# Side-chain swaps in a nanobody against a bacterial 2Fe-2S ferredoxin-type protein

The target, a bacterial 2Fe-2S ferredoxin-type domain-containing protein: MPKVRFLQNGQVKEVEAKEGDSILQIALDAGIPMEHACGGNGFCTTCMCHVKEGMENLSPRNDREENMGVMNDPERLSCQAQVQGDVEVEVIEY

The starting nanobody: QVQLQESGGGLVQAGGSLRLSCAASGFTSDISSNGWYRQAPGKEREFVAWIFYNGGTDYADSVKGRFTISRDNAKNTVYLQMNSLKPEDTAVYYCARSERYGRRGRFYWGQGTQVTVSS

The predicted pose of the binder on its target:
Amino acid sequence: MPKVRFLQNGQVKEVEAKEGDSILQIALDAGIPMEHACGGNGFCTTCMCHVKEGMENLSPRNDREENMGVMNDPERLSCQAQVQGDVEVEVIEY
Amino acid sequence: QVQLQESGGGLVQAGGSLRLSCAASGFTSDISSNGWYRQAPGKEREFVAWIFYNGGTDYADSVKGRFTISRDNAKNTVYLQMNSLKPEDTAVYYCARSERYGRRGRFYWGQGTQVTVSS
Repeated sequence: MPKVRFLQNGQVKEVEAKEGDSILQIALDAGIPMEHACGGNGFCTTCMCHVKEGMENLSPRNDREENMGVMNDPERLSCQAQVQGDVEVEVIEY
Repeated sequence: QVQLQESGGGLVQAGGSLRLSCAASGFTSDISSNGWYRQAPGKEREFVAWIFYNGGTDYADSVKGRFTISRDNAKNTVYLQMNSLKPEDTAVYYCARSERYGRRGRFYWGQGTQVTVSS
């Protein structure tokens, strides 16, 4: 089972995840707060995260991320990036 | 100060049409996009239509083929053309705008405009 490490406010939380779940889904199910003002539809960047390790273990960037200009490492929309293996992400604070 | 001002709501018979407008002022950002949500009494607010920074669009399944979102950049205004309206489309319609300022994303709501579709 993939492990996702969430770096937030200088703290690290590690969560076991189902392959194929989005980073956002995994965070919400684990009680880790993460903004998703558009409802997880890929219409906004409030759910943006920075991938510290394991970018190759996420689904490829999709057309919604491209349409929002989220095309360059380390940026991903957590609602669009699906976990396929171990990954470490930084939660962007607002 | 930033503002989103909706207009064009009202009462219409089933099968009719309305065009909603959302005028935006005071915004500056690297990347922005716009759309519409709606909320019927006693229900959660739901996505209706979206237009991305690059002009791509997306629609809720319930409105595909009946609603069209468009944008006039010169007027900084977004439109929702609503055709073949049904009583189920009755709701308060909210304009929404997504902006990105560097690493920060911001999401803004208008005040809403009532659309009522009578049978």

Numbering runs sequentially along each chain and follows no antibody scheme. Every structure and binding outcome here is computed, and none is measured.

The site centres on a target loop bearing Cys38, Phe43 and Cys44. Binder Phe47, Trp50 and Phe52 gather around target Phe43, while binder Ser33, Tyr37 and Ser98 hydrogen-bond to the loop's backbone. CDR1 and CDR2 also meet the target's helical Asn67 and Met68, and CDR3 reaches target Met48, Glu75 and the C-terminal tail. Each variant is built on the best design so far, the incumbent, and swaps always refer to the binder.

## p.Tyr53Ser

Tyr53 in CDR2 only grazes target Asn67. The sequence containing p.Tyr53Ser is predicted to bind about as tightly as the starting design, which remains the incumbent. Serine grazes the same residue, suggesting that the ring adds little.

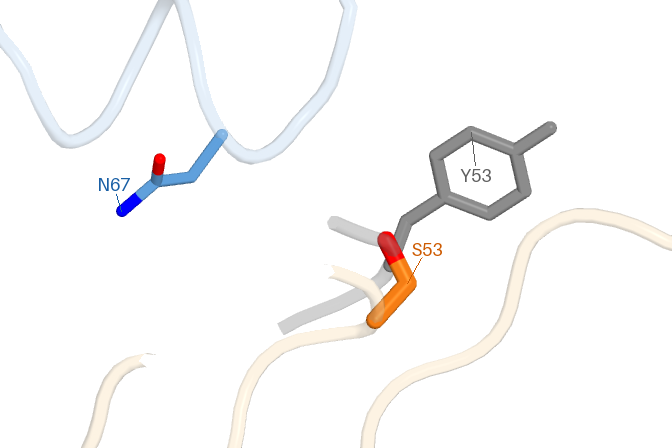
The p.Tyr53Ser swap beside target Asn67, with the old side chain gray, the new one orange and target residues blue. Here and below, any dashes link polar atoms that lie close in one sampled model; the text goes by what most predictions agree on, which may be fewer bonds.

## p.Arg103Leu

Arg103 in CDR3 lies against target His50 and Ile92, hydrogen-bonds to that histidine and forms a salt bridge with target Glu90. The modelled consequence for complex formation is negligible, so arginine stays. Leucine instead meets target Tyr94 through packing and a backbone hydrogen bond, perhaps offsetting the lost contacts.

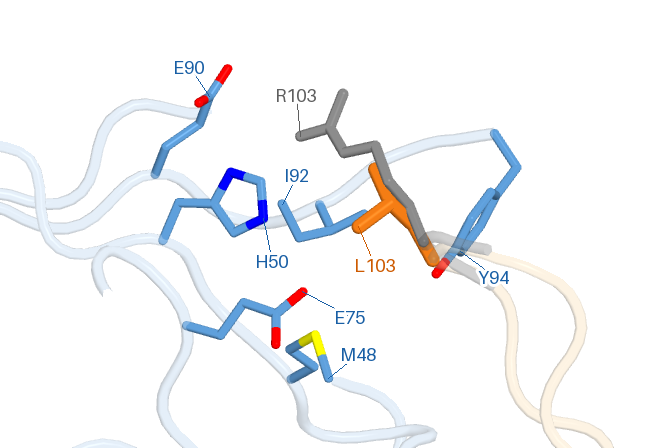
The p.Arg103Leu swap with target His50, Glu90, Ile92 and Tyr94.

## p.Arg100Lys

Arg100 in CDR3 rests on target Met48 and pairs with target Glu75. Lysine neither helps nor hurts predicted binding and is not adopted. It preserves both interactions and adds target Thr45, so either long, positive side chain seems to serve.

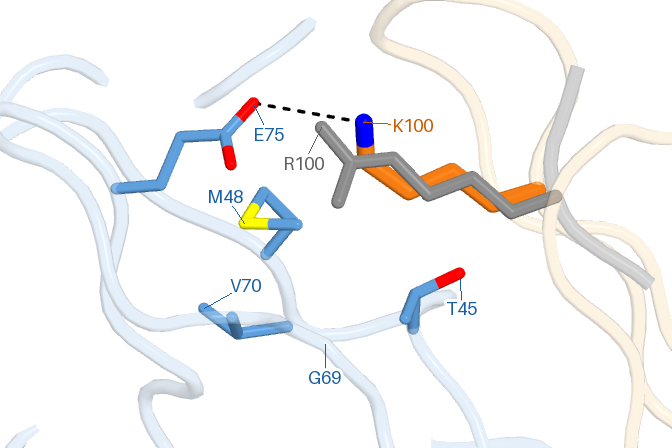
The p.Arg100Lys swap with target Thr45, Met48 and Glu75.

## p.Ile31Val

Ile31 in CDR1 touches target Met68. In the computational screen, p.Ile31Val leaves binding essentially unchanged, and the incumbent stands. The shorter valine has no consistent partner, which suggests that this contact is dispensable.

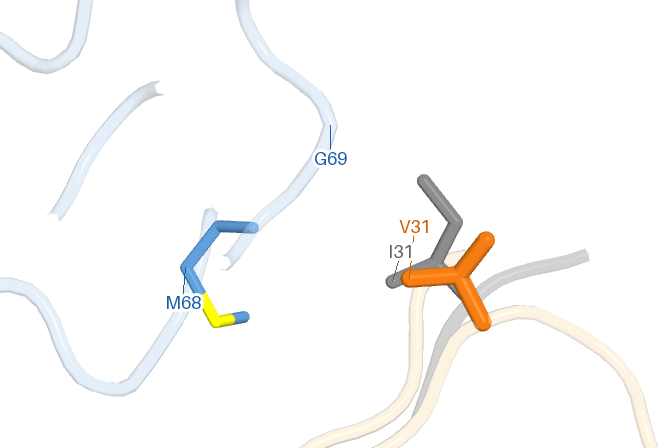
The p.Ile31Val swap near target Met68 and Gly69.

## p.Asn54Ser/p.Gly105Asn/p.Phe107Tyr

Asn54 in CDR2 hydrogen-bonds to target Asn67. In CDR3, Gly105 skims target Thr45, Thr46 and Tyr94, and Phe107 covers target Ala37, Cys38 and Cys44. The sequence containing all three swaps is predicted to bind more loosely and is dropped. It cannot be placed reliably on the target, so contacts offer no explanation and no single swap takes the blame.

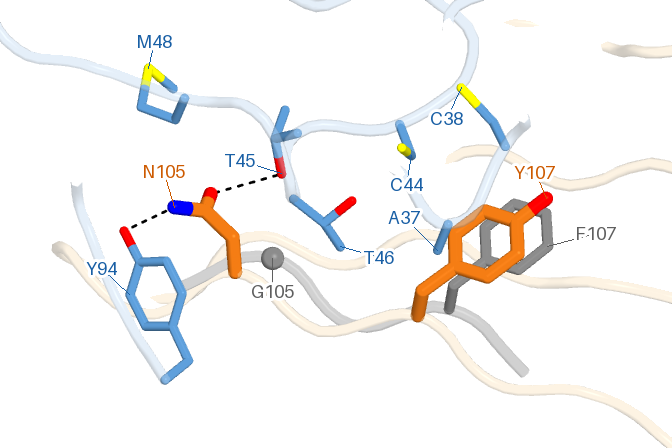
The p.Gly105Asn and p.Phe107Tyr swaps with target Ala37, Cys38, Cys44, Thr45, Thr46 and Tyr94.

## p.Ile31Tyr

Ile31, the CDR1 neighbour of target Met68, now becomes aromatic. The computed effect on complex formation is minimal, and isoleucine stays. Like valine, tyrosine makes no lasting contact, so size appears to matter little here.

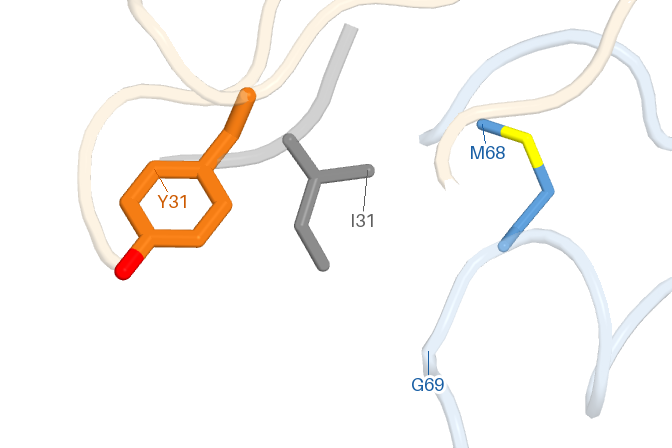
The p.Ile31Tyr swap near target Met68 and Gly69.

## p.Arg103Trp

Tryptophan replaces the CDR3 arginine that engages target His50, Glu90 and Ile92. Predicted binding is neither helped nor hurt, leaving the incumbent in place. The indole spreads over target Met48, Cys49, His50 and Ile92, while binder Arg100 gains a hydrogen bond to the backbone of target Gly69. These additions may simply balance the lost polar interactions.

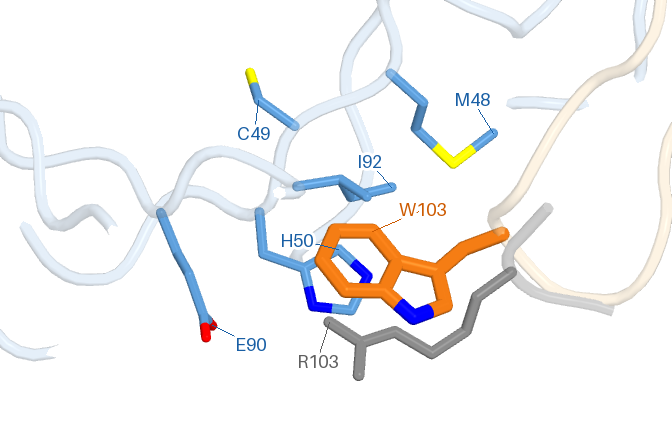
The p.Arg103Trp swap with target Met48, Cys49, His50, Glu90 and Ile92.

## p.Arg104Phe

Arg104 in CDR3 leans on target Tyr94. The screen predicts that p.Arg104Phe strengthens binding, and this variant becomes the incumbent. Phenylalanine contacts both Ile92 and Tyr94 of the target, a largely nonpolar pair that probably suits a ring better than a charged group. The gain comes even though binder Arg103 loses its salt bridge to target Glu90.

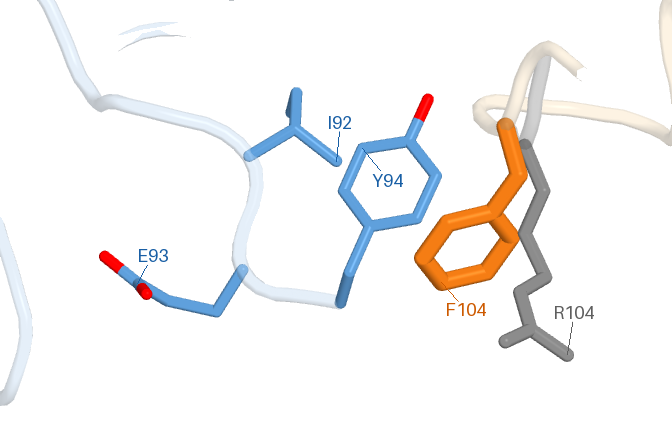
The p.Arg104Phe swap with target Ile92, Glu93 and Tyr94.

## p.Arg103Thr

In this incumbent, Arg103 rests against target Ile92. The sequence containing p.Arg103Thr is expected to bind more loosely and is set aside. Threonine scarcely reaches target Met48, His50 and Ile92. Since leucine and tryptophan are tolerated, albeit on the earlier background, reach may matter more than charge.

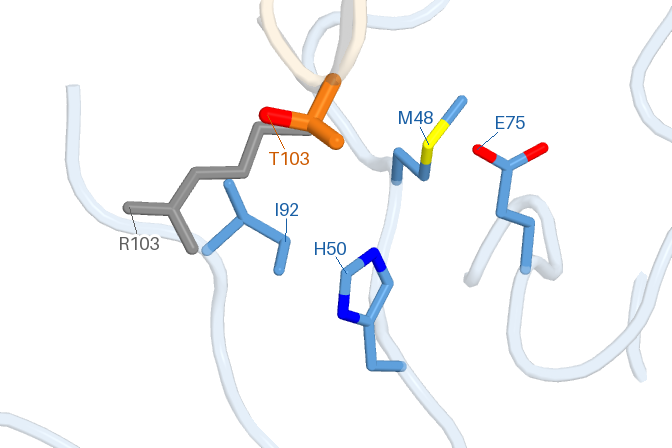
The p.Arg103Thr swap with target Met48, His50 and Ile92.

## p.Asp58Ala

Asp58 in CDR2 forms a salt bridge with target Arg64 in the incumbent. The modelled consequence for complex formation is a gain, and p.Asp58Ala is carried forward. Alanine gives up the bridge and sits against target Phe43. A methyl group plausibly suits that ring better than a carboxylate, which is costly to strip of water.

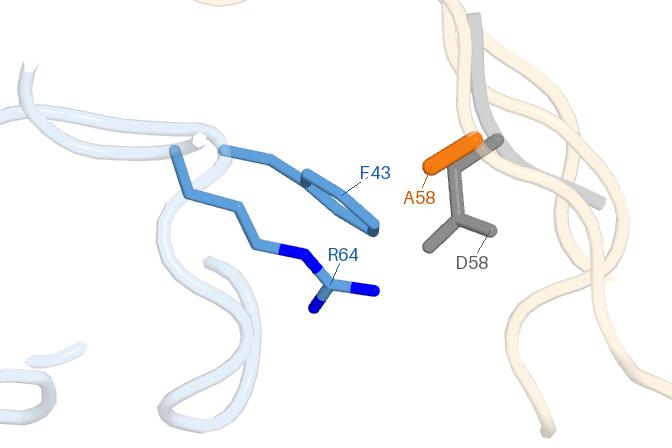
The p.Asp58Ala swap with target Phe43 and Arg64.

## p.Phe52Tyr/p.Phe104Arg/p.Arg106Tyr

Phe52 in CDR2 contacts target Phe43, Arg64, Asn67 and Met68. In CDR3, Phe104 covers target Ile92 and Tyr94, and Arg106 brushes target Thr46. Together the swaps hurt predicted binding, and none is kept.

Binder Tyr52 hydrogen-bonds to the backbone of target Gly42 but loses target Arg64. Binder Arg104 loses target Ile92, and binder Tyr106 stays peripheral. Reduced packing may be responsible, though this variant cannot separate the three effects.

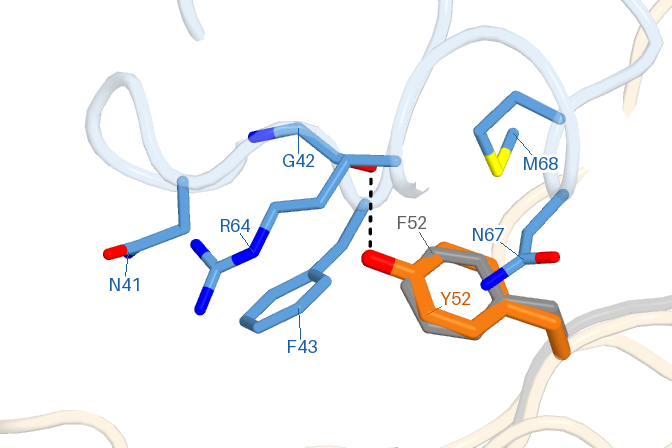
The p.Phe52Tyr swap with target Gly42, Phe43, Arg64, Asn67 and Met68.

## p.Phe104Arg

Here only Phe104, lying across target Ile92 and Tyr94, reverts. The screen predicts weaker binding, so phenylalanine stays. Arginine again touches only target Tyr94, supporting the inference that covering both residues matters. This swap could account for the preceding loss, without showing that its two companions are harmless.

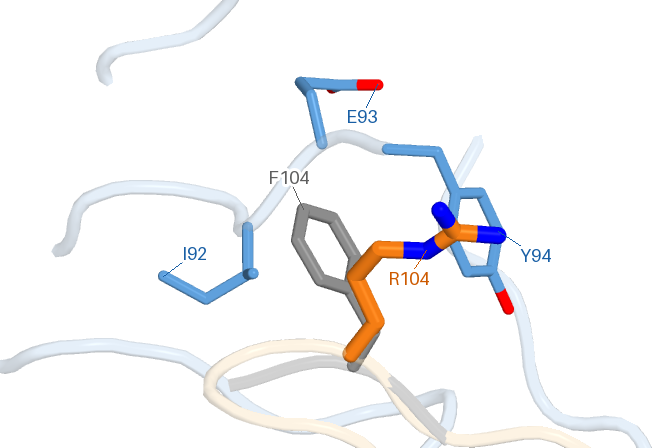
The p.Phe104Arg swap with target Ile92, Glu93 and Tyr94.

## p.Ile31Tyr on the current incumbent

Ile31 now has no stable contact with the target. The sequence containing p.Ile31Tyr is predicted to bind with much the same tightness and is not retained. Tyrosine touches target Met68 and hydrogen-bonds to the backbones of target Met68 and Gly69, but these bonds may merely replace ones made with water.

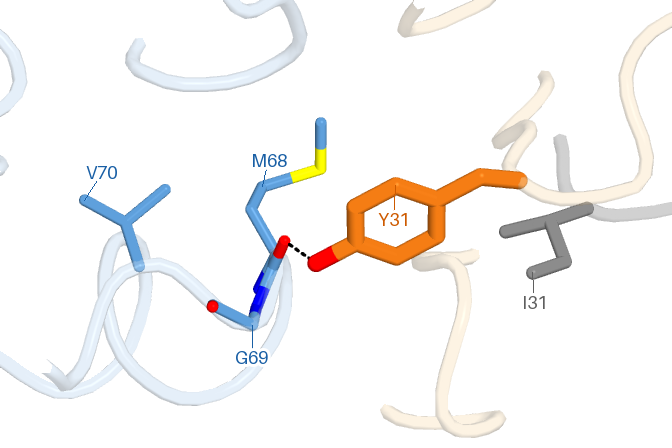
The p.Ile31Tyr swap with target Met68, Gly69 and Val70.

## p.Ile31Tyr/p.Ser33Asn/p.Tyr53Ser

In CDR1, Ile31 lacks a regular partner and Ser33 hydrogen-bonds to the backbone of target Phe43. Tyr53 in CDR2 lightly touches target Asn67 and Met68. The computed consequence for complex formation is a gain, and all three swaps enter the incumbent.

Asn33 trades the hydrogen bond for packing against target Met68, while binder Tyr31 and Ser53 make no persistent contact. Framework Tyr37 also gains packing against target Cys38. Asn33 is a tempting explanation, because the other two swaps are neutral singly, but it is never tested alone and the combination may be what counts.

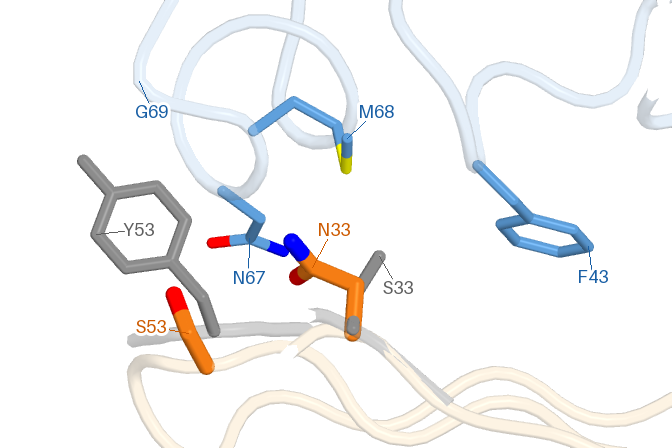
The p.Ser33Asn and p.Tyr53Ser swaps with target Phe43, Asn67 and Met68.

## p.Phe107Trp

Phe107 in CDR3 lies over target Ala37, Cys38 and Cys44. Tryptophan neither helps nor hurts modelled binding, and the incumbent holds. The larger ring adds target Phe43, but binder Phe52 and Asn54 lose packing against target Arg64 and Asn67, respectively. The changes may cancel.

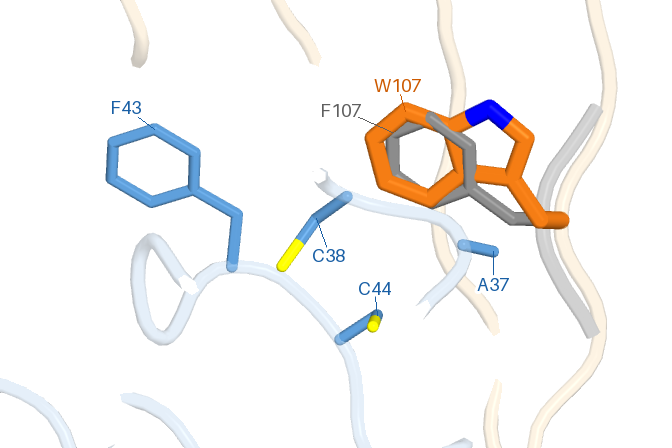
The p.Phe107Trp swap with target Ala37, Cys38, Phe43 and Cys44.

## p.Gly105Arg

Gly105 in CDR3 now hydrogen-bonds through its backbone to target Tyr94. The screen predicts that p.Gly105Arg weakens binding greatly, so glycine stays. No dependable arrangement of the complex emerges, leaving the cause uncertain. A side chain may crowd the target or disfavor a backbone shape open to glycine, either of which also fits the earlier loss in the triple variant containing Asn105.

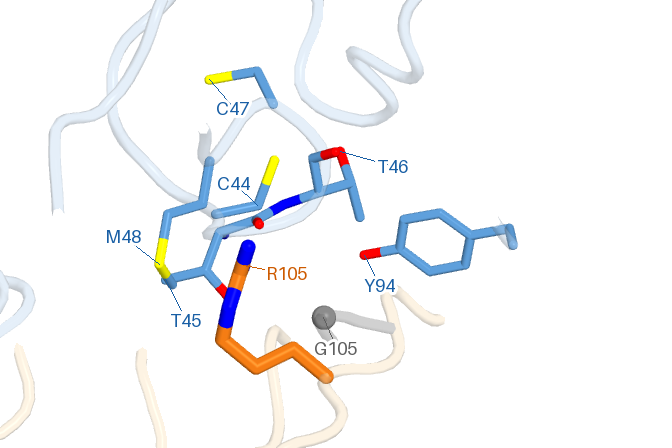
The p.Gly105Arg variant laid onto the incumbent's pose, with target Thr45, Thr46, Met48 and Tyr94.

## p.Asn54Lys

Asn54 in CDR2 both touches and hydrogen-bonds to target Asn67. The sequence containing p.Asn54Lys is predicted to bind about as tightly and is not adopted. Lysine bonds to the backbone of target Glu66 instead, apparently an even exchange.

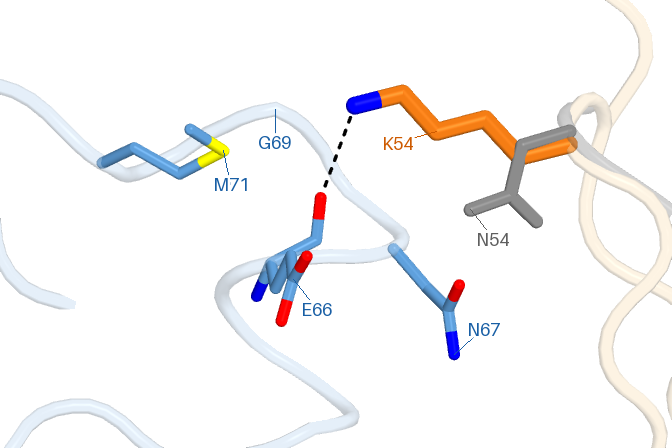
The p.Asn54Lys swap with target Glu66 and Asn67.

## The final design and what the target wants

The best design carries p.Ile31Tyr/p.Ser33Asn/p.Tyr53Ser/p.Asp58Ala/p.Arg104Phe. It is predicted to bind far better than the starting nanobody, and its interface is modelled with confidence.

Its sequence: QVQLQESGGGLVQAGGSLRLSCAASGFTSDYSNNGWYRQAPGKEREFVAWIFSNGGTAYADSVKGRFTISRDNAKNTVYLQMNSLKPEDTAVYYCARSERYGRFGRFYWGQGTQVTVSS

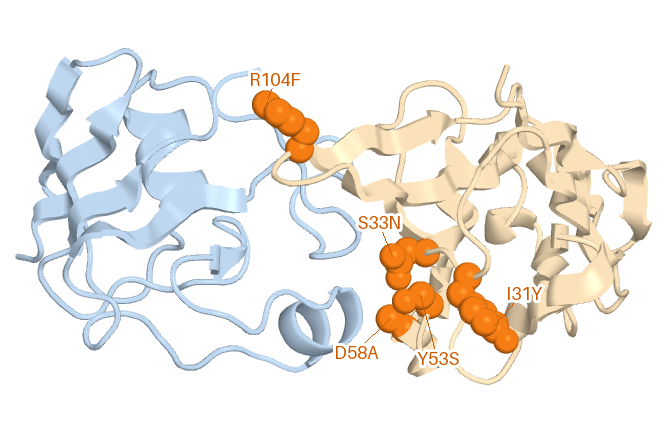
The whole final complex, with the target pale blue, the binder pale orange and the side chains that differ from the start as orange spheres.

The predictions favor a nonpolar enclosure for target Phe43, built from binder Phe47, Trp50, Phe52 and a small, uncharged Ala58. Alongside it, an aromatic residue at binder position 107 covers target Ala37, Cys38 and Cys44, while binder Tyr37 and Ser98 hydrogen-bond to that loop's backbone. Near the target's Asn67 and Met68, binder Tyr31, Asn33 and Ser53 are favored as a set, and position 54 accepts asparagine or lysine.

In CDR3, the predictions favor phenylalanine at 104 against target Ile92 and Tyr94, glycine at 105, and enough length at 103 to reach the target's tail. Either arginine or lysine at 100 can pair with target Glu75. The choices they disfavor are aspartate at 58, threonine at 103, arginine at 104 and, above all, a bulky residue such as arginine at 105.